User: The target is region 4 of a Chitinophaga sigma-70: MKETILDKKLQEIASSNWEQFVHLIGGEAIIKAKICLLRQNNHSYGEIKNRLGITEDRVRYGCAKCDTNKQSQ
The starting antibody Fv is: VH: EVHLLESGGNLVQPGGSLRLSCAASGFTFSYYYMSWVRQAPGKGLEWVSGVFPDGGRTDYADAVKGRFTITRDNSKNTLYLQMNSLRAEDTAIYYCAKDKFPYGDTSFSSWGQGTLVTVSS VL: DIQMTQSPSSLSASVGDRVTITCQASQDILYYLAWYQQKPGKAPELRIYDASRLHTGVPSRFSGSGSGTDFTFTISSLQPEDIATYYCQQDLIAPLTFGPGTKVDIK

A model of the two together, with the target as the first chain:
């Protein structure tokens, strides 16, 4: 029951107080998530860089972590 | 409650300088892209400049590049616009605008009431 | 730079009418389009973001649609308080650009 309570509280914070959620998770995690979501919606690395105001290296690193969920066999 | 209050608008001669300020409250200022948007009398909206949450990257409209400098002081919750080499076509109400979402989204969910800049000889 | 255009430049309609405003971008902006309402003497207010999503607290009579280069803003049943100028804006890439505006009046 402990995991269910914590997960529910996190979901409630995210849905009712987005700034508090960002504060709890940290800006770095939000930026990483936005890199992935933009990439999954077919944005180029240049578009992601310009939209988020981050370095090309940070975009490439975030995209690589996002893209590695595939079987590269 | 999000609140944005611009100040520093004034009458100035061509070639002059002004510094605009926008005092922000009711939200975590350092999370948001902030912009200046202007509107000449009887005209439409024109985006002027924006600055990313950490103050590191800035963007400018072509018409103001090299003359205007946007800055922010996250410790004071204040956005600034330094305007140099002012021209008659810079005459406008200048609005401070806040993005809806933290970190990189640019739909302006909150606006100040504006401050009037008049450039005339 | 991405140029934005709007049609019509102005319109008059009766209370209860369906009002449609269009916006075109000079190049593909995906869904990165916002619509603002500005009443005389007031700052603009966000109505629609990401082409079709209602901003918090905006009445359901407002809607947006489109993607790519062609976008539509609709008021399903015009109310007296909807008298304003409406602007579209692309937010894909700086410099951010607005359309020229559409003035909406009541007959």
């Amino acid at each position: 029951m402990k995991e269910t309570i914590l997960d529910k509280k996190l979901q409630e914070i995210a849905s009712s107080n987005w700034e508090q959620f960002v504060h709890l998770i940290g800006g770095e995690a939000i930026i990483k998530a936005k890199i992935c979501l933009l990439r999954q919606n077919n944005h180029s690395y240049g578009e992601i860089k310009n939209r988020l105001g981050i370095t090309e290296d940070r975009v490439r690193y975030g995209c690589a972590k996002c893209d590695t969920n595939k079987q590269s066999q | 409650e999000v609140h944005l209050l611009e100040s520093g608008g004034n009458l100035v001669q061509p070639g002059g300088s002004l510094r605009l300020s926008c005092a922000a409250s009711g939200f975590t200022f350092s999370y948001y892209y902030m912009s200046w948007v202007r509107q000449a009398p009887g005209k439409g909206l024109e985006w002027v400049s924006g600055v990313f949450p950490d103050g590191g990257r800035t963007d400018y409209a072509d018409a103001v590049k090299g003359r205007f400098t946007i800055t922010r002081d996250n410790s004071k919750n204040t956005l600034y616009l330094q305007m140099n080499s002012l021209r008659a076509e810079d005459t406008a109400i200048y609005y401070c605008a806040k993005d809806k979402f933290p970190y990189g989204d640019t739909s302006f969910s909150s606006w100040g009431q504006g401050t009037l800049v008049t450039v005339s000889s | 730079d991405i140029q934005m255009t709007q049609s019509p430049s102005s319109l008059s309609a009766s209370v209860g009418d369906r009002v449609t405003i269009t916006c075109q971008a000079s190049q593909d902006i995906l869904y990165y389009l916002a619509w603002y309402q500005q009443k005389p003497g007031k700052a603009p207010e966000l109505r629609i973001y990401d082409a079709s999503r209602l901003h918090t607290g905006v009445p359901s009579r407002f809607s947006g649609s489109g993607s790519g280069t062609d976008f539509t803003f609709t008021i399903s049943s015009l109310q007296p308080e909807d008298i304003a100028t409406y602007y579209c804006q692309q937010d894909l890439i700086a410099p951010l650009t607005f359309g020229p505006g559409t003035k909406v009046d009541i007959k």
Where do they meet?

Model: Heavy-chain CDR-H1 faces target E19, V22 and H23, CDR-H3 reaches from W18 to K34 and R51, and CDR-H2 covers K49 to G53. The light chain meets target H43 and R51. Numbering runs sequentially along each chain. All structures and binding effects here are computed, not measured.

User: Do heavy-chain F101→Y and light-chain Y32→R reduce binding?

Model: Yes, predicted binding falls sharply. Heavy-chain F101 only grazes target K34, whereas light-chain Y32 hydrogen-bonds to target H43 and lies against H43 and R51. The variant has no reliable pose. Losing that ring may be costly, but the substitutions cannot be separated. The start remains the working design.

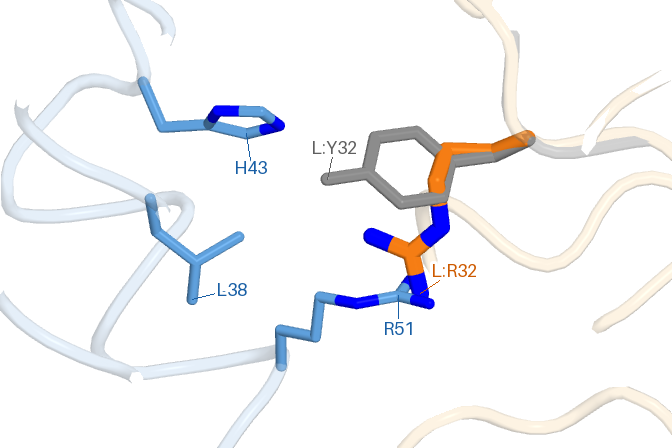
Light-chain Y32→R, overlaid on the earlier pose, near target L38, H43 and R51, with the old side chain gray, the new orange and the target blue. Throughout, dashed lines are the polar contacts of just the one model drawn; the discussion ignores those that don't recur across predictions.

User: Would light-chain L30→N change binding?

Model: No, it is predicted to stay about the same. Leucine rests against target H43 and asparagine hardly reaches it, so this packing seems to contribute little. Leucine stays.

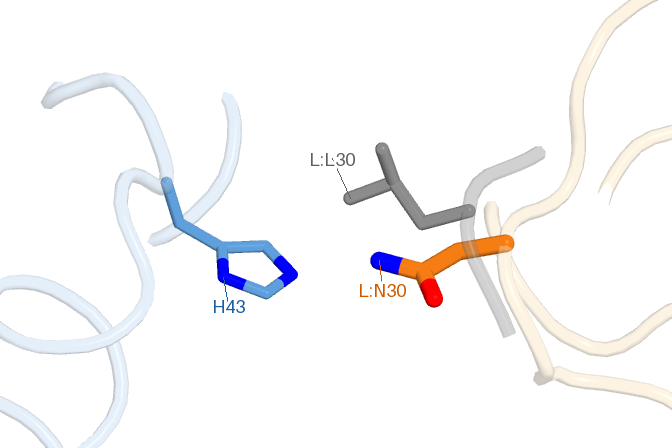
Light-chain L30→N beside target H43.

User: Is binding worse or better with heavy-chain Y31→F and P102→A?

Model: Worse, as modelled. Y31 contacts target E19 and V22 and hydrogen-bonds to H23. Heavy-chain P102 sits against target W18 and V22, its backbone bonding to K34. The pair removes a hydroxyl and a rigid ring, either of which could matter. The resulting pose is uncertain, and neither is kept.

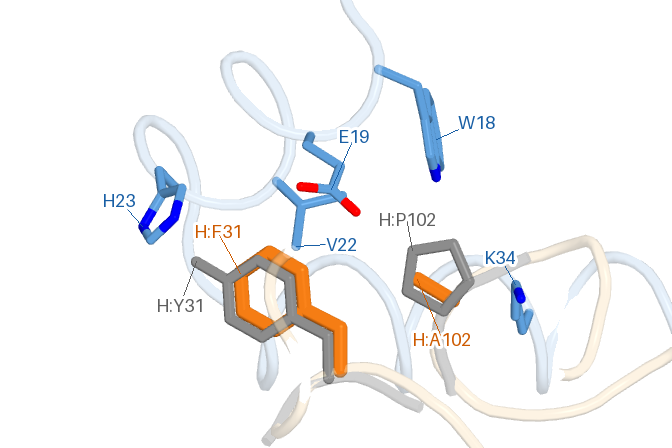
Heavy-chain Y31→F and P102→A with target W18, E19, V22, H23 and K34.

User: Do heavy-chain Y31→H and Y103→F weaken binding?

Model: Yes, greatly, in the prediction. Y103 lies across target V22, G27 and I31, with a backbone bond to K34. Phenylalanine retains its ring, while histidine shortens heavy-chain 31's reach toward target H23. Without a dependable pose, the cause is unresolved. Both tyrosines stay.

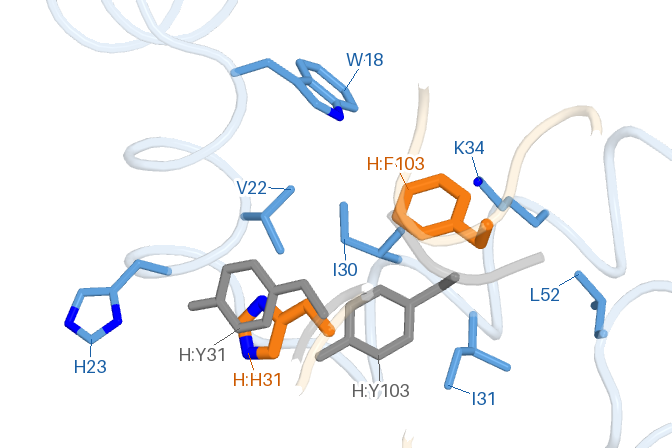
Heavy-chain Y31→H and Y103→F, overlaid on the earlier pose, near target V22, H23, I31 and K34.

User: How does heavy-chain Y32→S affect the bound state?

Model: It is predicted to be strongly destabilised. Tyrosine hydrogen-bonds to target E19. Serine also has a hydroxyl but is probably too short to reach that carboxylate, and no convincing pose emerges. It is rejected.

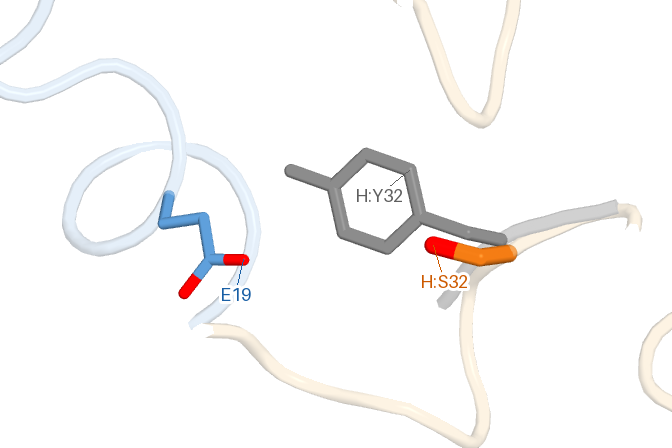
Heavy-chain Y32→S, overlaid on the earlier pose, beside target E19.

User: Do heavy-chain Y32→V and R57→L reduce binding?

Model: Yes, a large loss is expected. Neither new side chain can hydrogen-bond, as Y32 does to target E19 and heavy-chain R57 does to target N50 and the K49 backbone. The pose is unreliable, and replacing Y32 might suffice to explain the loss. Both are discarded.

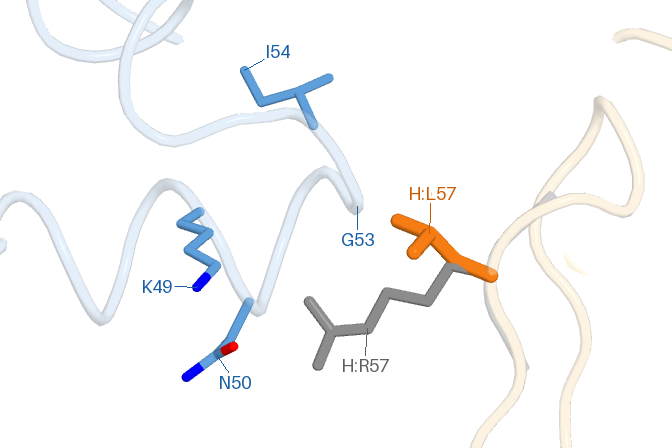
Heavy-chain R57→L, overlaid on the earlier pose, near target K49, N50 and G53.

User: Would heavy-chain T28→V and Y103→P make any difference?

Model: Yes, modelled binding is far weaker. T28 hydrogen-bonds to target E19 through both backbone and side chain, and valine lacks its hydroxyl. Proline removes the ring covering target V22, G27 and I31 and constrains CDR-H3. That seems the bigger disruption, but there is no trustworthy pose to check. Neither is retained.

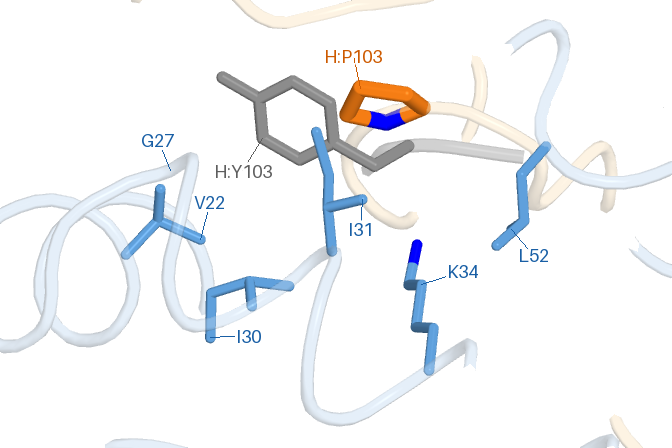
Heavy-chain Y103→P near target V22, G27, I31 and K34.

User: Is binding worse or better with light-chain Y32→D?

Model: Worse, by prediction, and the pose is doubtful. Aspartate could in principle pair with target R51, but it gives up the ring lying against R51 and H43. This spot appears to favor an aromatic surface over a short acid. Tyrosine stays.

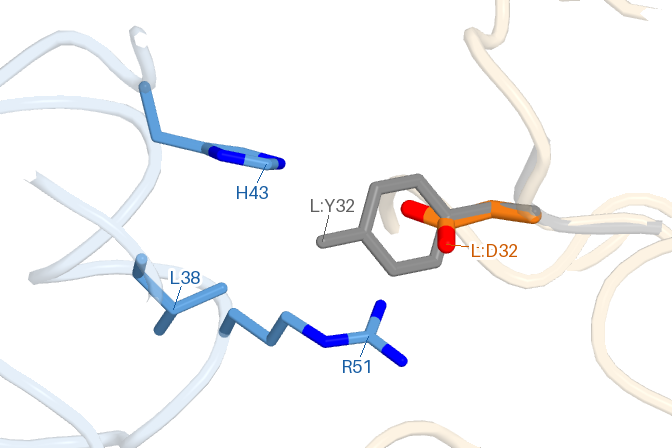
Light-chain Y32→D, overlaid on the earlier pose, near target L38, H43 and R51.

User: Does heavy-chain T106→L weaken binding?

Model: No, it is predicted to strengthen it. Both residues only brush target R51, so direct contact does not explain the gain. Neighbouring heavy-chain D105 gains a backbone hydrogen bond to R51, hinting that CDR-H3 settles differently. This becomes the working design.

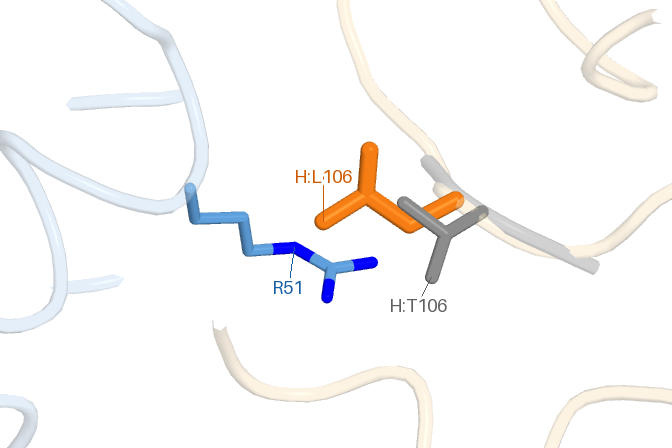
Heavy-chain T106→L beside target R51.

User: What do heavy-chain G104→S and light-chain A94→T do to the bound state?

Model: They stabilise it in the model. Glycine merely skims target K34 and R51, whereas serine hydrogen-bonds to the R51 backbone and contacts L52. Alanine has no lasting contact, whereas threonine bonds to target N50 through backbone and side chain, although heavy-chain R57 loses its bond to N50. Small hydroxyl residues seem to suit these polar sites. Both are carried forward, their separate contributions unknown.

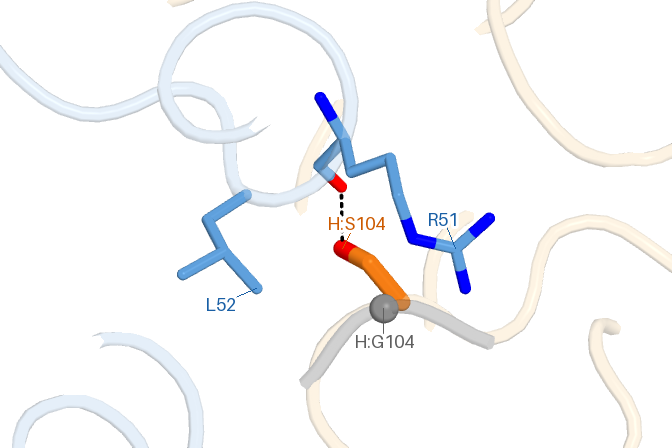
Heavy-chain G104→S with target R51 and L52.

User: Does light-chain L30→R reduce binding?

Model: No, predicted binding increases. Leucine now scarcely meets target H43. Arginine lies against it and hydrogen-bonds to the backbone of target N41 and N42. Its length probably brings donors to carbonyls that asparagine could not reach. R30 joins the working design.

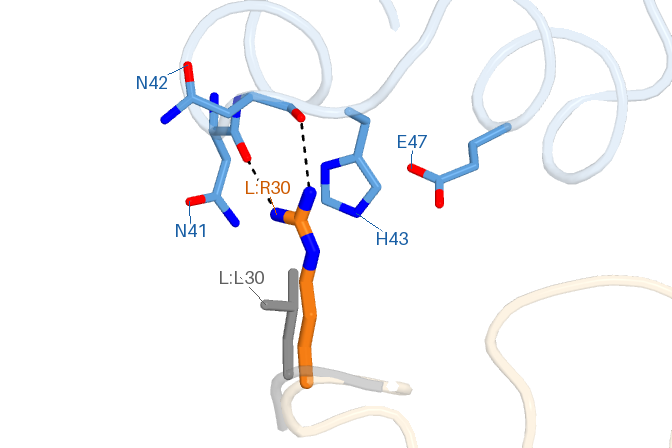
Light-chain L30→R with target N41, N42, H43 and E47.

User: Would heavy-chain P102→H alter binding?

Model: Yes, it is expected to be much weaker. Histidine retains the contact with target W18 and the backbone bond to K34 but loses V22, and heavy-chain Y103 loses its own backbone bond to K34. Proline probably both fits this nonpolar patch and shapes the loop, so it stays.

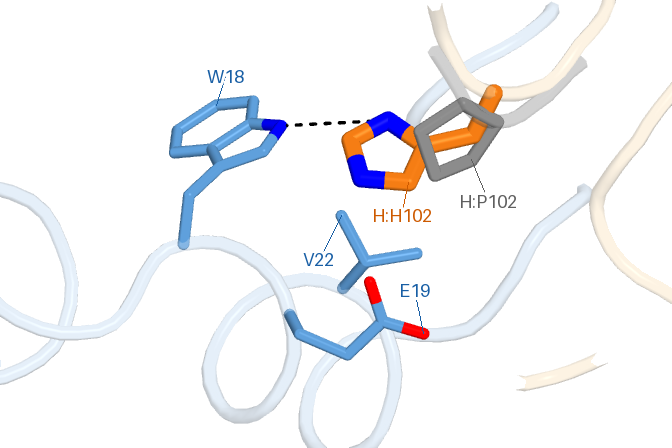
Heavy-chain P102→H near target W18, E19 and V22.

User: Is binding worse or better with heavy-chain Y31→W and light-chain D91→E?

Model: Worse, computationally. Tryptophan still covers target E19, V22 and H23 but lacks tyrosine's hydrogen bond to H23. Glutamate preserves the backbone bond to target R51. Light-chain R30 gains a salt bridge to target E47, but light-chain I93 leaves E47, heavy-chain Y103 leaves V22, and heavy-chain T28 loses its backbone bond to E19. Either substitution could be responsible, and both are dropped.

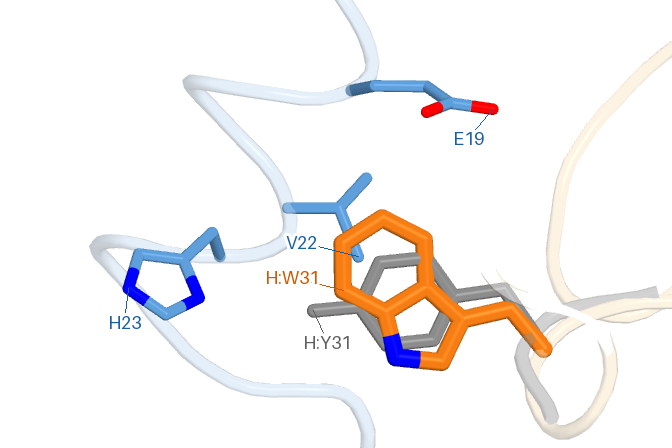
Heavy-chain Y31→W with target E19, V22 and H23.

User: Do heavy-chain F52→Y and light-chain R30→S weaken binding?

Model: Yes, the prediction is weaker. Tyrosine adds a bond to the target N50 backbone and keeps phenylalanine's contacts with L52 and G53, but not R51. Serine loses arginine's hold on target N41, N42 and H43, a plausible cause. Heavy-chain R57 and S104 also lose backbone partners at target N50 and R51, though heavy-chain D105 gains bonds to R51. The working design stands.

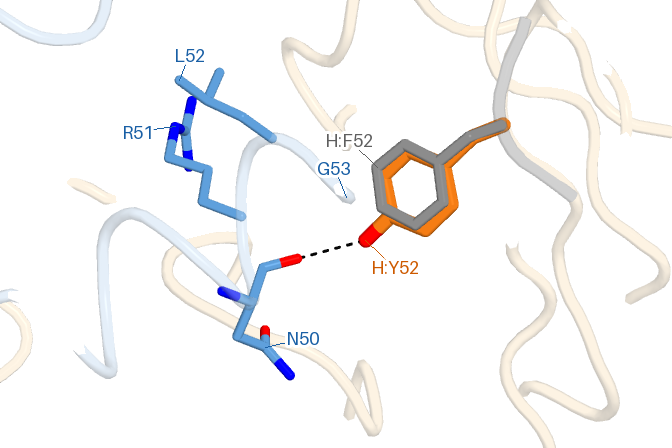
Heavy-chain F52→Y with target N50, R51, L52 and G53.

User: How would you characterise the bound state with heavy-chain L106→G and light-chain L92→P?

Model: Destabilised, according to the model. L106 by now rests on target R51, and glycine loses that contact. Proline, which lacks an amide hydrogen and restricts the loop, loses L92's backbone bond to R51. Light-chain D91 and heavy-chain S104 lose backbone-mediated bonds there too. New salt bridges, from light-chain R30 to target E47 and D91 to R51, apparently do not compensate. Both leucines stay.

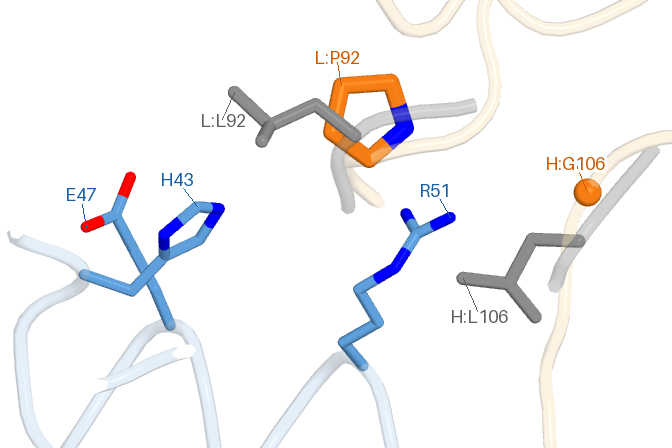
Light-chain L92→P and heavy-chain L106→G near target H43, E47 and R51.

User: Does heavy-chain F27→L reduce binding?

Model: No, predicted binding holds. Either residue makes only glancing contact with target E19. Heavy-chain T28 loses its backbone bond to E19 at no evident cost. The working design keeps phenylalanine.

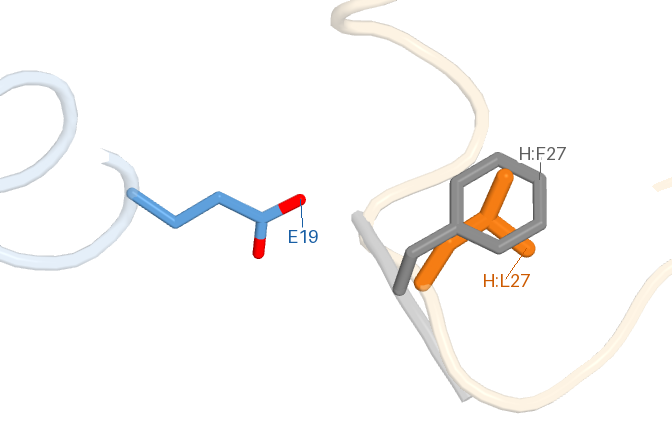
Heavy-chain F27→L near target E19.

User: Would heavy-chain T28→I and D54→E change binding?

Model: Yes, it is predicted to be stronger. Isoleucine gives up threonine's side-chain bond to target E19 but keeps the backbone bond and packing, and heavy-chain Y32 now also presses against E19. Neither acid at heavy-chain 54 contacts the target consistently. Closer packing around E19 may help, though neither substitution is isolated. Both are kept.

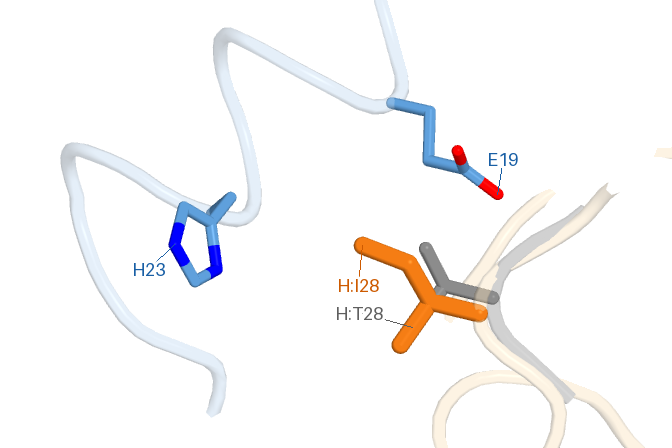
Heavy-chain T28→I with target E19 and H23.

User: Which design is best overall?

Model: That one, with heavy-chain T28→I, D54→E, G104→S and T106→L and light-chain L30→R and A94→T. It has a confidently modelled interface and is predicted to bind far better than the start.
Its sequence is: VH: EVHLLESGGNLVQPGGSLRLSCAASGFIFSYYYMSWVRQAPGKGLEWVSGVFPEGGRTDYADAVKGRFTITRDNSKNTLYLQMNSLRAEDTAIYYCAKDKFPYSDLSFSSWGQGTLVTVSS VL: DIQMTQSPSSLSASVGDRVTITCQASQDIRYYLAWYQQKPGKAPELRIYDASRLHTGVPSRFSGSGSGTDFTFTISSLQPEDIATYYCQQDLITPLTFGPGTKVDIK

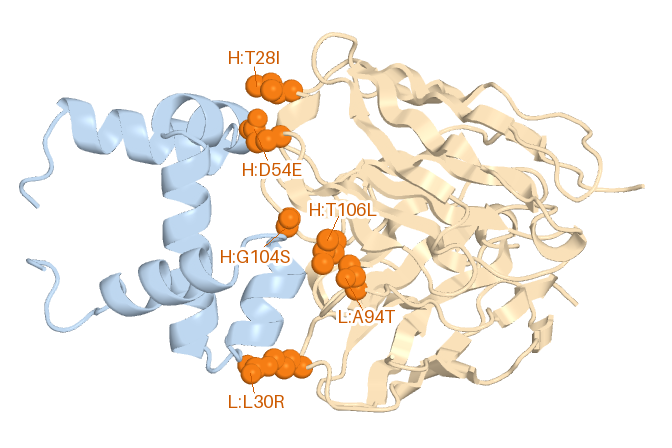
The final complex, with the target pale blue, the binder pale orange and side chains differing from the start as orange spheres.

User: What does this target want from a binder?

Model: Around target W18, E19, V22 and K34, the predictions favor a long hydrogen-bonding aromatic at heavy-chain 32 and a compact proline at heavy-chain 102. Tyrosines at heavy-chain 31 and 103 also look worth keeping, though they are only changed in pairs. Heavy-chain 28 accepts a nonpolar isoleucine.

Around target N50 and R51, they favor leucine at heavy-chain 106 and, taken together, small hydroxyl residues at heavy-chain 104 and light-chain 94. Heavy-chain F52 and R57 and the backbone of light-chain 91 and 92 complete that patch. At target N41 to H43, they favor tyrosine at light-chain 32 and a long donor, arginine, at light-chain 30.

They disfavor shrinking either chain's Y32, placing histidine at heavy-chain 102, and trading the backbone bonds around target R51 for salt bridges.